The surface this binder covers is a largely hydrophobic stretch of β-strands, with an adjoining helix and loops, on an ADF-H domain-containing protein from Eumalacostraca. The binder is a 74-residue helical minibinder that lays its first helix along the strands, with its third helix at the edge of the site. All structures and binding effects described here are calculated, and none is measured.

Target sequence: MAMGIEISSLGVDFLKVDPTKQCVIIEDELSDIADVDELRESIPATQPRFVLLSWRINHSDGRVSYPMAFIYTTPRDCVPKLQMMYSGSYNHLIAECGLTKVFQIRELEELDEEWINSHLA

Starting binder: QDDRSRRIQSIIALLIILFRRLERRFPNNPRRRPRIGRSIELLARFRADGSEGRPEELRFFLQIFRQFRRIAQQ

In silico complex, binder last:
């Protein structure tokens, strides 16, 4: 392939809202995700999370780049107060840290190889 | 804890992971990698102490991150 995301080079960092402190904290770190299914299974299905993805792109001209994407996962049955904390934190973090490649995923089933290639390549 | 302190702690948490991922982009750059590592160390101290740090210190880390982000090939 002249270009594409190498699934085996995916790095994942999780952030969550601590409801007691009412601030964002670092939860977990994964490296070298083997495939999209492993990525999707690592994301909690019943609670919101911020997910920082990092991956490698091999461009056709020989360049290698290491983009990052900030993803807010929002399951439908989230407690409204917690959802408000996540939404407020999401907007605040994007603005203050100057994040540009940002996405919101409401259904984890959206996160498949096609989604990755269409949004992150 | 007031709202300002919570927002600053949230920024610190995100900056730590952004710098960690940025550090991986410079594996063979002895000039830039130590500066990124120092930033991670200082931010981790702010997080561990529960202190918010001073506003000028956060602006400093944001400037460093933006500088290295521009240098990183994206």
């Amino acid at each position: 392939m002249a270009m594409g995301i190498e699934i085996s080079s995916l790095g994942v960092d999780f952030l969550k809202v601590d409801p007691t402190k009412q601030c964002v904290i670092i939860e977990d770190e994964l490296s070298d995700i083997a495939d999209v299914d492993e990525l999707r299974e690592s994301i909690p299905a019943t609670q919101p999370r911020f997910v920082l993805l990092s991956w490698r792109i091999n461009h056709s001209d020989g360049r290698v780049s290491y983009p990052m994407a900030f993803i807010y996962t929002t399951p439908r049955d989230c407690v409204p107060k917690l959802q408000m904390m996540y939404s407020g934190s999401y907007n605040h973090l994007i603005a203050e840290c100057g994040l540009t490649k940002v996405f919101q995923i409401r259904e984890l089933e959206e996160l498949d190889e096609e989604w990755i290639n269409s949004h992150l390549a | 804890q007031d709202d300002r302190s919570r927002r600053i702690q949230s920024i610190i948490a995100l900056l730590i992971i952004l710098f960690r991922r940025l550090e991986r982009r410079f594996p063979n750059n002895p000039r830039r990698r130590p500066r990124i590592g120092r930033s991670i160390e200082l931010l981790a101290r702010f997080r561990a102490d529960g202190s918010e740090g001073r506003p000028e210190e956060l602006r400093f880390f944001l400037q460093i991150f933006r500088q290295f982000r521009r240098i990183a090939q994206q």

Each mutant is made from, and compared with, the template: the best design so far, initially the starting binder.

Problem. In the binder's first helix, Leu14 sits among the target's Leu15, Phe70, Leu93 and Cys97. In its second, Arg47 grazes the target's Ile26. What follows from changing leucine 14 to serine and arginine 47 to glutamine?

Solution. Predicted affinity is much lower, and the mutant cannot be placed reliably on the target. The changes are not separated, but the likelier cause is serine, too small and polar to fill a hydrophobic hollow.

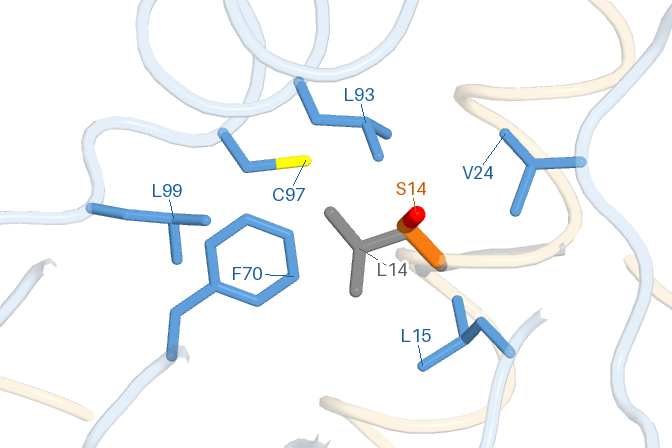
Leucine 14 to serine, with the old side chain gray, the new one orange, and target residues including Leu15, Phe70 and Leu93 blue. Only one of the repeated predictions is pictured each time, with dashes for its possible hydrogen bonds; the text goes by what most predictions agree on, which may be fewer bonds.

Problem. Binder Ile17 lies against the target's Asp13, Leu15, Ile26 and Leu52, while Arg69, in the third helix, hydrogen-bonds to the target's Gly98 backbone. How does the binder fare with isoleucine 17 to valine and arginine 69 to isoleucine?

Solution. Predicted affinity is about the same, so the template stays. Valine, also branched and hydrophobic, keeps the same partners. Ile69 only brushes the target's Met68, suggesting that the lost hydrogen bond is dispensable.

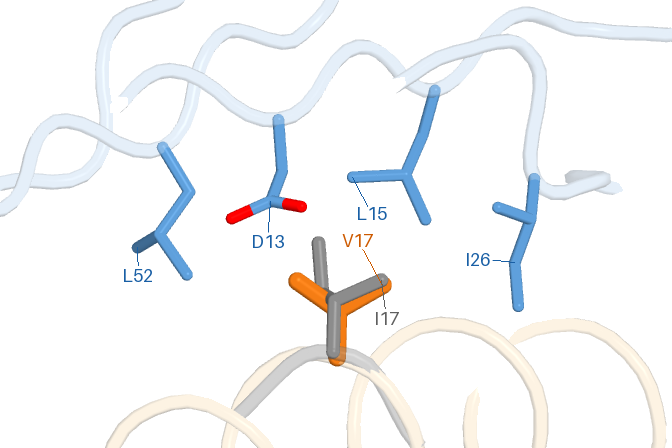
Isoleucine 17 to valine, beside the target's Asp13, Leu15, Ile26 and Leu52.

Problem. Ala13, in the binder's first helix, rests on the target's Ile25. What does alanine 13 to valine do?

Solution. The mutant has much lower predicted affinity. Valine reaches the target's Val24, Ile25 and Ile26, but binder Leu14 loses the target's Phe70 and Cys97. The extra bulk probably pushes the helix out of its seat.

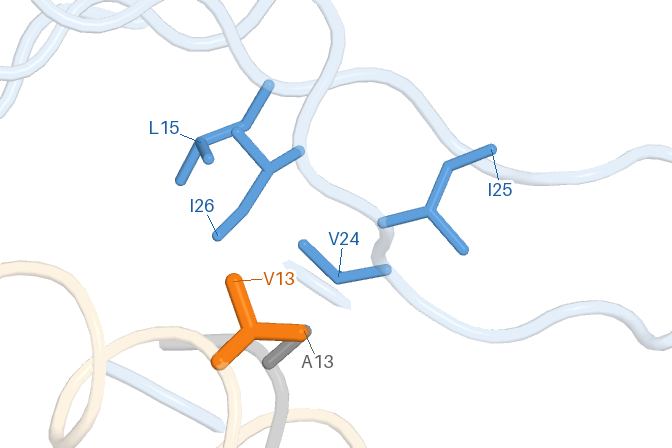
Alanine 13 to valine, near the target's Val24, Ile25 and Ile26.

Problem. Binder Arg20 skims the target's Ile26, and the terminal Gln74 has no lasting target contact. What comes of arginine 20 to isoleucine with glutamine 74 to glutamate?

Solution. Predicted affinity hardly moves. Ile20 grazes the target's Leu30, and Glu74 forms a backbone-mediated hydrogen bond with the target's Arg63. Both positions appear peripheral.

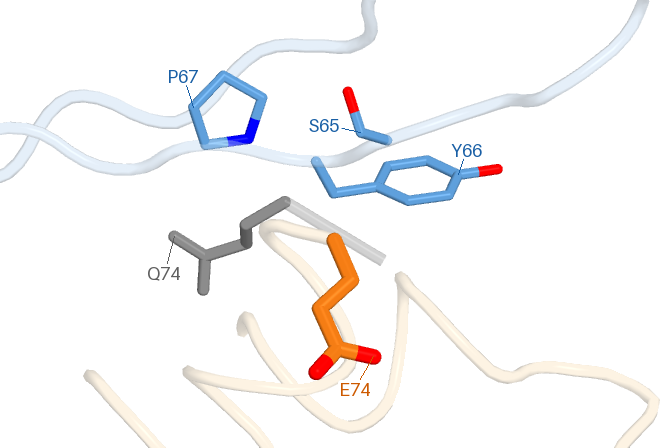
Glutamine 74 to glutamate, with the target's Ser65, Tyr66 and Pro67.

Problem. Ser10, in the binder's first helix, touches the target's Val24 and hydrogen-bonds to its backbone. What is the effect of serine 10 to alanine?

Solution. Predicted affinity is far lower, with no dependable model of the complex. Alanine lacks only the hydroxyl, so the hydrogen bond to the strand likely anchors the helix.

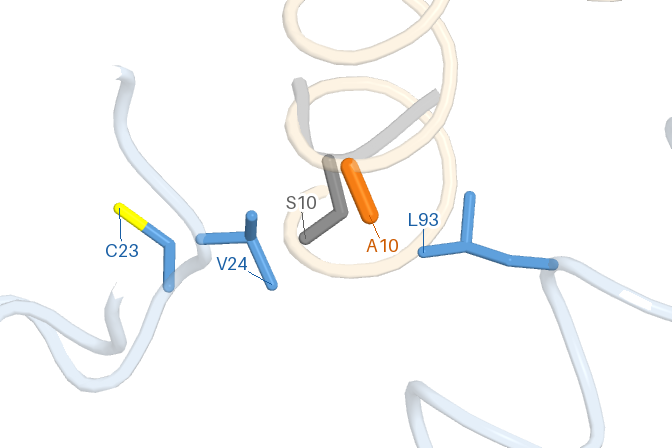
Serine 10 to alanine, beside the target's Cys23, Val24 and Leu93.

Problem. Further along that helix, Leu18 contacts the target's Leu52, Met68 and Leu99. Binder Arg25 lies against the target's Tyr66 and Met68, bonding to the Tyr66 backbone. What happens with leucine 18 to histidine and arginine 25 to tyrosine?

Solution. The pair leaves predicted affinity essentially unchanged. His18 keeps Leu52 and Met68 but loses Leu99, while Tyr25 stays against Tyr66 and Met68 and hydrogen-bonds to the target's Ser54. Gains and losses may cancel.

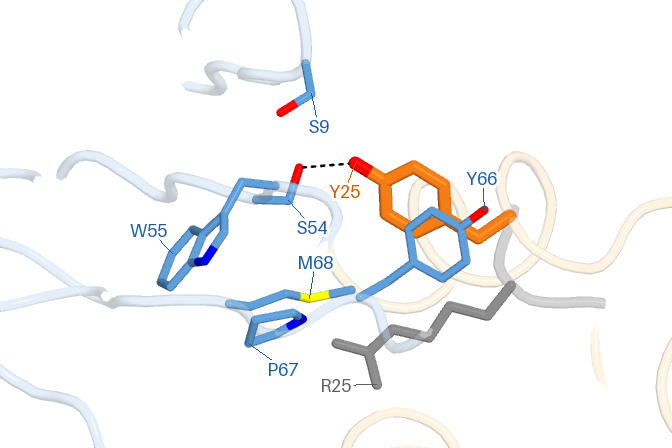
Arginine 25 to tyrosine, near the target's Ser54, Tyr66 and Met68.

Problem. The template still has Leu18 against the target's Leu52, Met68 and Leu99, and Arg47 just reaching Ile26. What about leucine 18 to isoleucine with arginine 47 to histidine?

Solution. Predicted affinity is similar to the template's. Ile18 retains only Leu52, and His47 has no consistent partner. Binder Leu22 picks up Met68, perhaps compensating.

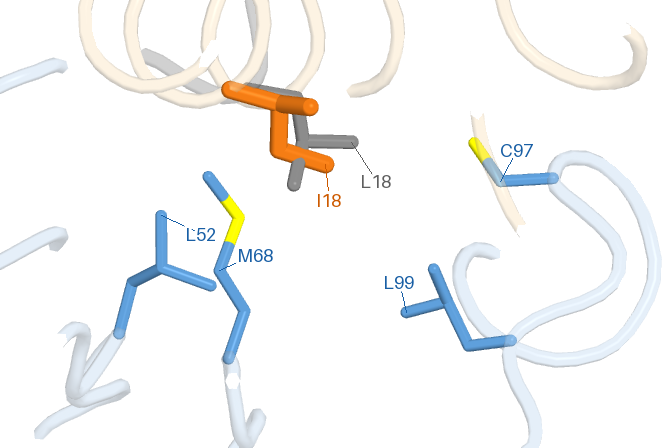
Leucine 18 to isoleucine, with the target's Leu52, Met68, Cys97 and Leu99.

Problem. Binder Ser10 donates its hydrogen bond to the target's Val24 backbone. How does serine 10 to arginine turn out?

Solution. Much lower predicted affinity results, and the binding position becomes uncertain. Arginine can donate hydrogen bonds, but is probably far too long to replace serine here.

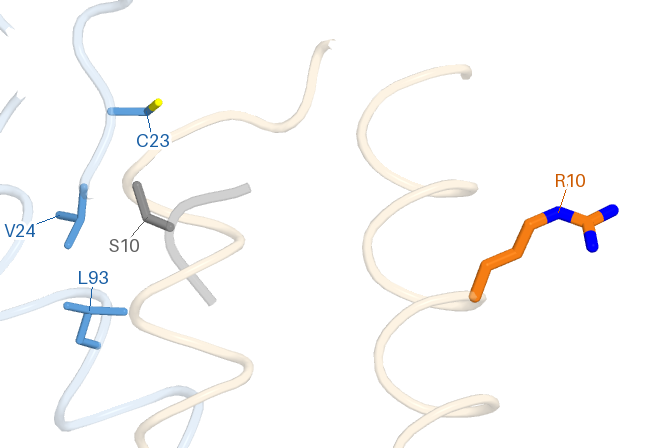
Serine 10 to arginine, overlaid on the template's pose near the target's Cys23, Val24 and Leu93.

Problem. Gln9, in the binder's first helix, touches the target's Cys23, and Arg47 is at the fringe of Ile26. What do glutamine 9 to glutamate and arginine 47 to methionine bring?

Solution. There is no clear shift in predicted affinity. Glu9 keeps Cys23 and adds a salt bridge to the target's Lys21, while Met47 makes no regular contact. A charge pair at the rim may gain little because water competes for it.

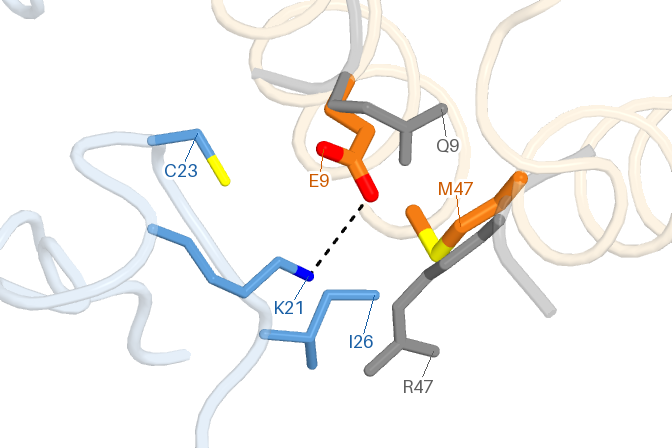
Glutamine 9 to glutamate and arginine 47 to methionine, with the target's Lys21, Cys23 and Ile26.

Problem. Arg21, in the binder's first helix, contacts the target's Gly11 and Met68, forms a salt bridge with Asp13, and hydrogen-bonds to Ser54 and the Val12 and Leu30 backbones. Leu62, in the third helix, touches the target's Cys97. What follows from arginine 21 to histidine and leucine 62 to isoleucine?

Solution. Predicted affinity is higher, and this mutant becomes the template. His21 hydrogen-bonds to Asp13 and Ser54 and nestles against the target's Gly11, Leu52, Leu53 and Met68. Ile62 only skims the target's Glu96 and Cys97. The compact ring plausibly combines polar bonding with a closer fit, though neither change is tested alone.

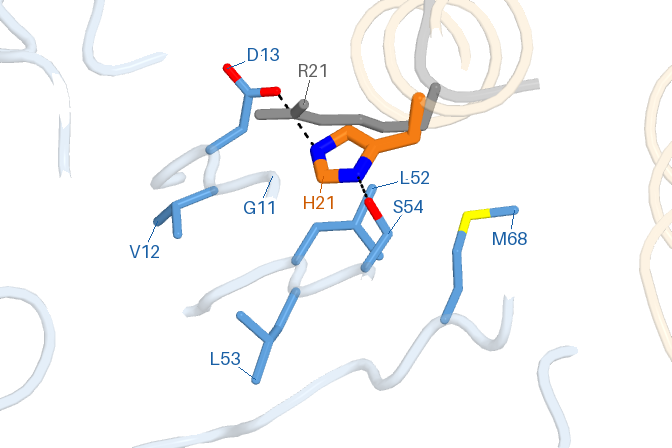
Arginine 21 to histidine, among the target's Gly11, Asp13, Leu52, Leu53 and Ser54.

Problem. Binder Ala13 now rests on the target's Val24, and Arg66, in the third helix, lightly touches the target's Glu96, Cys97 and Gly98. What results from alanine 13 to phenylalanine and arginine 66 to valine?

Solution. Predicted affinity is far lower, and no convincing complex emerges. Since even valine seems too large at position 13, crowding by the ring is the likelier cause.

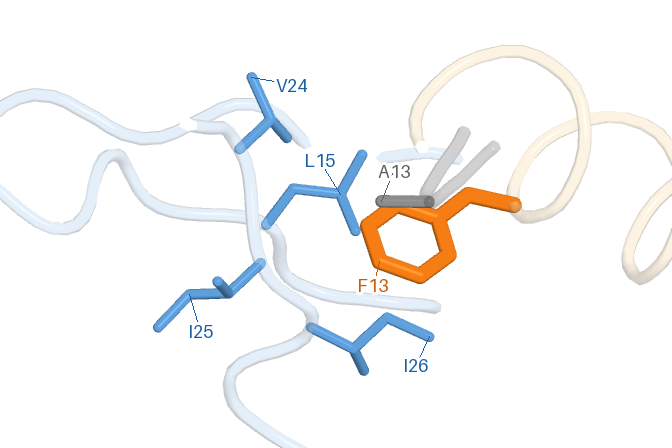
Alanine 13 to phenylalanine, near the target's Leu15, Val24, Ile25 and Ile26.

Problem. Binder Ser10 retains its bond to the target's Val24, and Arg47 brushes Ile25 and Ile26. How do serine 10 to threonine and arginine 47 to tyrosine compare?

Solution. This mutant's predicted affinity is lower. Thr10 touches the target's Val24 and Leu93 but loses the hydrogen bond, and Tyr47 remains marginal. Binder Leu14 also loses the target's Leu15 and Phe70. Threonine's extra methyl may displace the helix, so a hydroxyl alone seems insufficient.

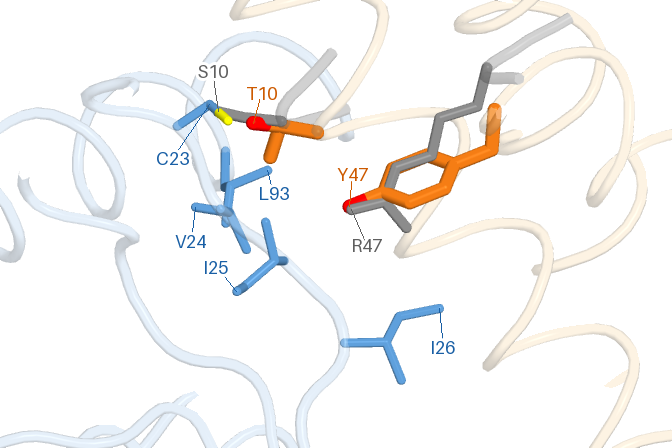
Serine 10 to threonine and arginine 47 to tyrosine, with the target's Val24, Ile25, Ile26 and Leu93.

Problem. Binder Leu18 now contacts the target's Leu52 and Leu99, while Ser39, in the second helix, has no persistent target partner. What comes of leucine 18 to glutamine and serine 39 to methionine?

Solution. The two changes give higher predicted affinity and are carried forward. Gln18 keeps both leucine contacts and adds a hydrogen bond to the target's Cys97 backbone. That bond is the likelier source of the gain, since Met39 stays clear of the target, though an indirect contribution is possible.

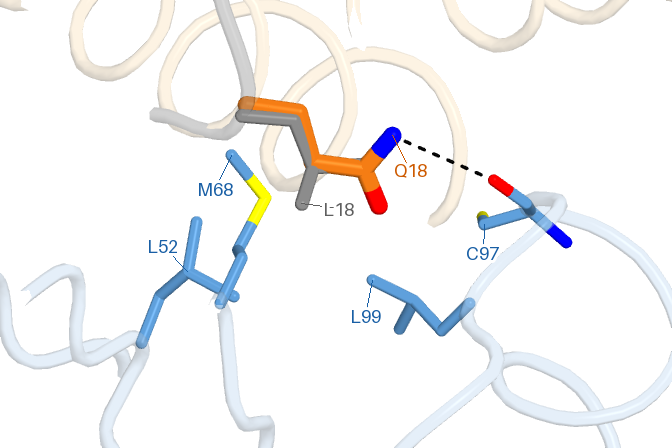
Leucine 18 to glutamine, beside the target's Leu52, Cys97 and Leu99.

Problem. Binder Ile17 still covers the target's Asp13, Leu15, Ile26 and Leu52. What does isoleucine 17 to alanine do?

Solution. Predicted affinity ends up much lower. Alanine reaches only Asp13, and binder Gln18 loses its bond to the target's Cys97. Unlike valine, alanine probably leaves a gap over the hydrophobic strands.

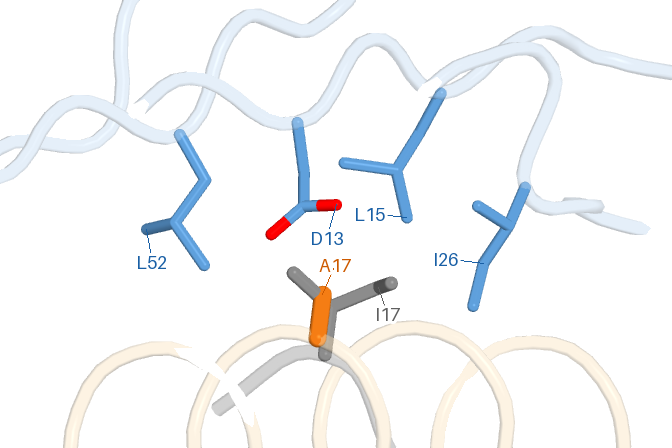
Isoleucine 17 to alanine, with the target's Asp13, Leu15, Ile26 and Leu52.

Problem. Arg24, late in the binder's first helix, touches the target's Gly11. What is the effect of arginine 24 to lysine?

Solution. With lysine, predicted affinity is higher, making this the template. Lys24 and binder Arg25 both meet the target's Leu10, and binder Leu14 gains the target's Leu52. The slimmer side chain may let the helix settle, but the contacts give no firm explanation.

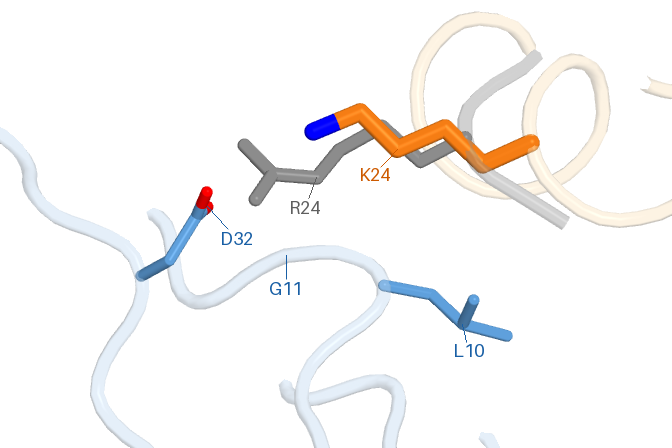
Arginine 24 to lysine, near the target's Leu10, Gly11 and Asp32.

Problem. Binder Ile17 has the same partners as before, and Phe65, in the third helix, lies against the target's Met68. What happens with isoleucine 17 to alanine and phenylalanine 65 to arginine?

Solution. Predicted affinity is lower, and the template stands. Ala17 lacks the target's Leu15 and Leu52. Arg65 touches the target's Glu96 and Cys97 and bonds to the Glu96 backbone, which apparently does not offset the lost hydrophobic contact.

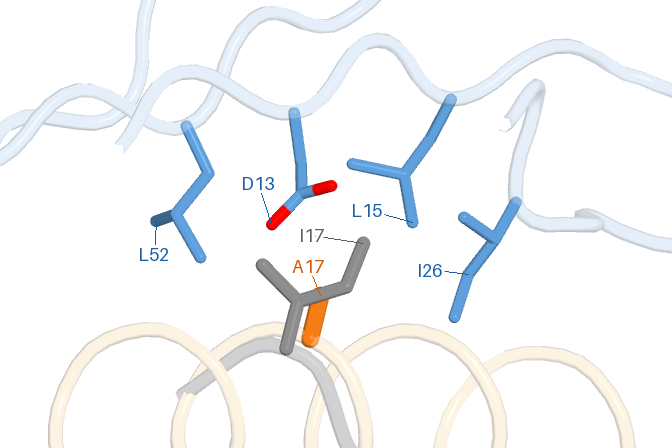
Isoleucine 17 to alanine, beside the target's Asp13, Leu15, Ile26 and Leu52.

The best design carries leucine 18 to glutamine, arginine 21 to histidine, arginine 24 to lysine, serine 39 to methionine and leucine 62 to isoleucine. Its interface is modelled with confidence, and its predicted affinity is much higher than the starting binder's.

Final binder: QDDRSRRIQSIIALLIIQFRHLEKRFPNNPRRRPRIGRMIELLARFRADGSEGRPEELRFFIQIFRQFRRIAQQ

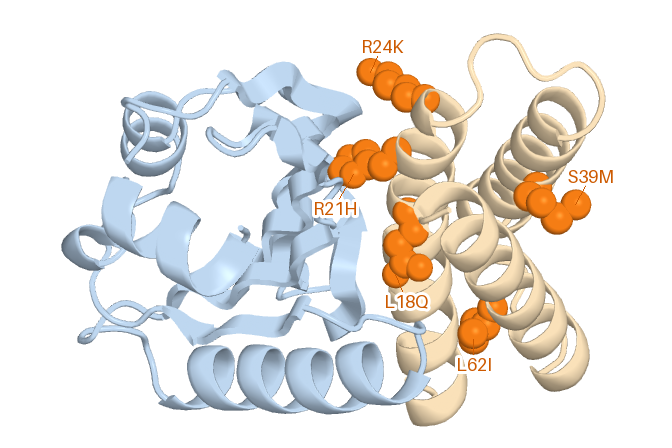
The final complex, with the target pale blue, the binder pale orange, and side chains that differ from the start as orange spheres.

The predictions favor a binder whose first helix sits snugly along the target's strands. That means serine at binder position 10 to bond with the target's Val24 backbone, a small alanine at 13, leucine at 14 for the hollow by the target's Phe70 and Leu93, and isoleucine or valine at 17 over the target's Leu15, Ile26 and Leu52. Beyond this core, they favor side chains that both pack and hydrogen-bond: glutamine at 18 toward the target's Cys97, and histidine at 21 toward its Asp13 and Ser54, although each arrives with a second change. Lysine is preferred to arginine at 24, while binder positions 9, 20, 47, 69 and 74 appear tolerant. The changes to avoid are replacing Ser10, adding bulk at 13, and putting very small side chains at 14 or 17.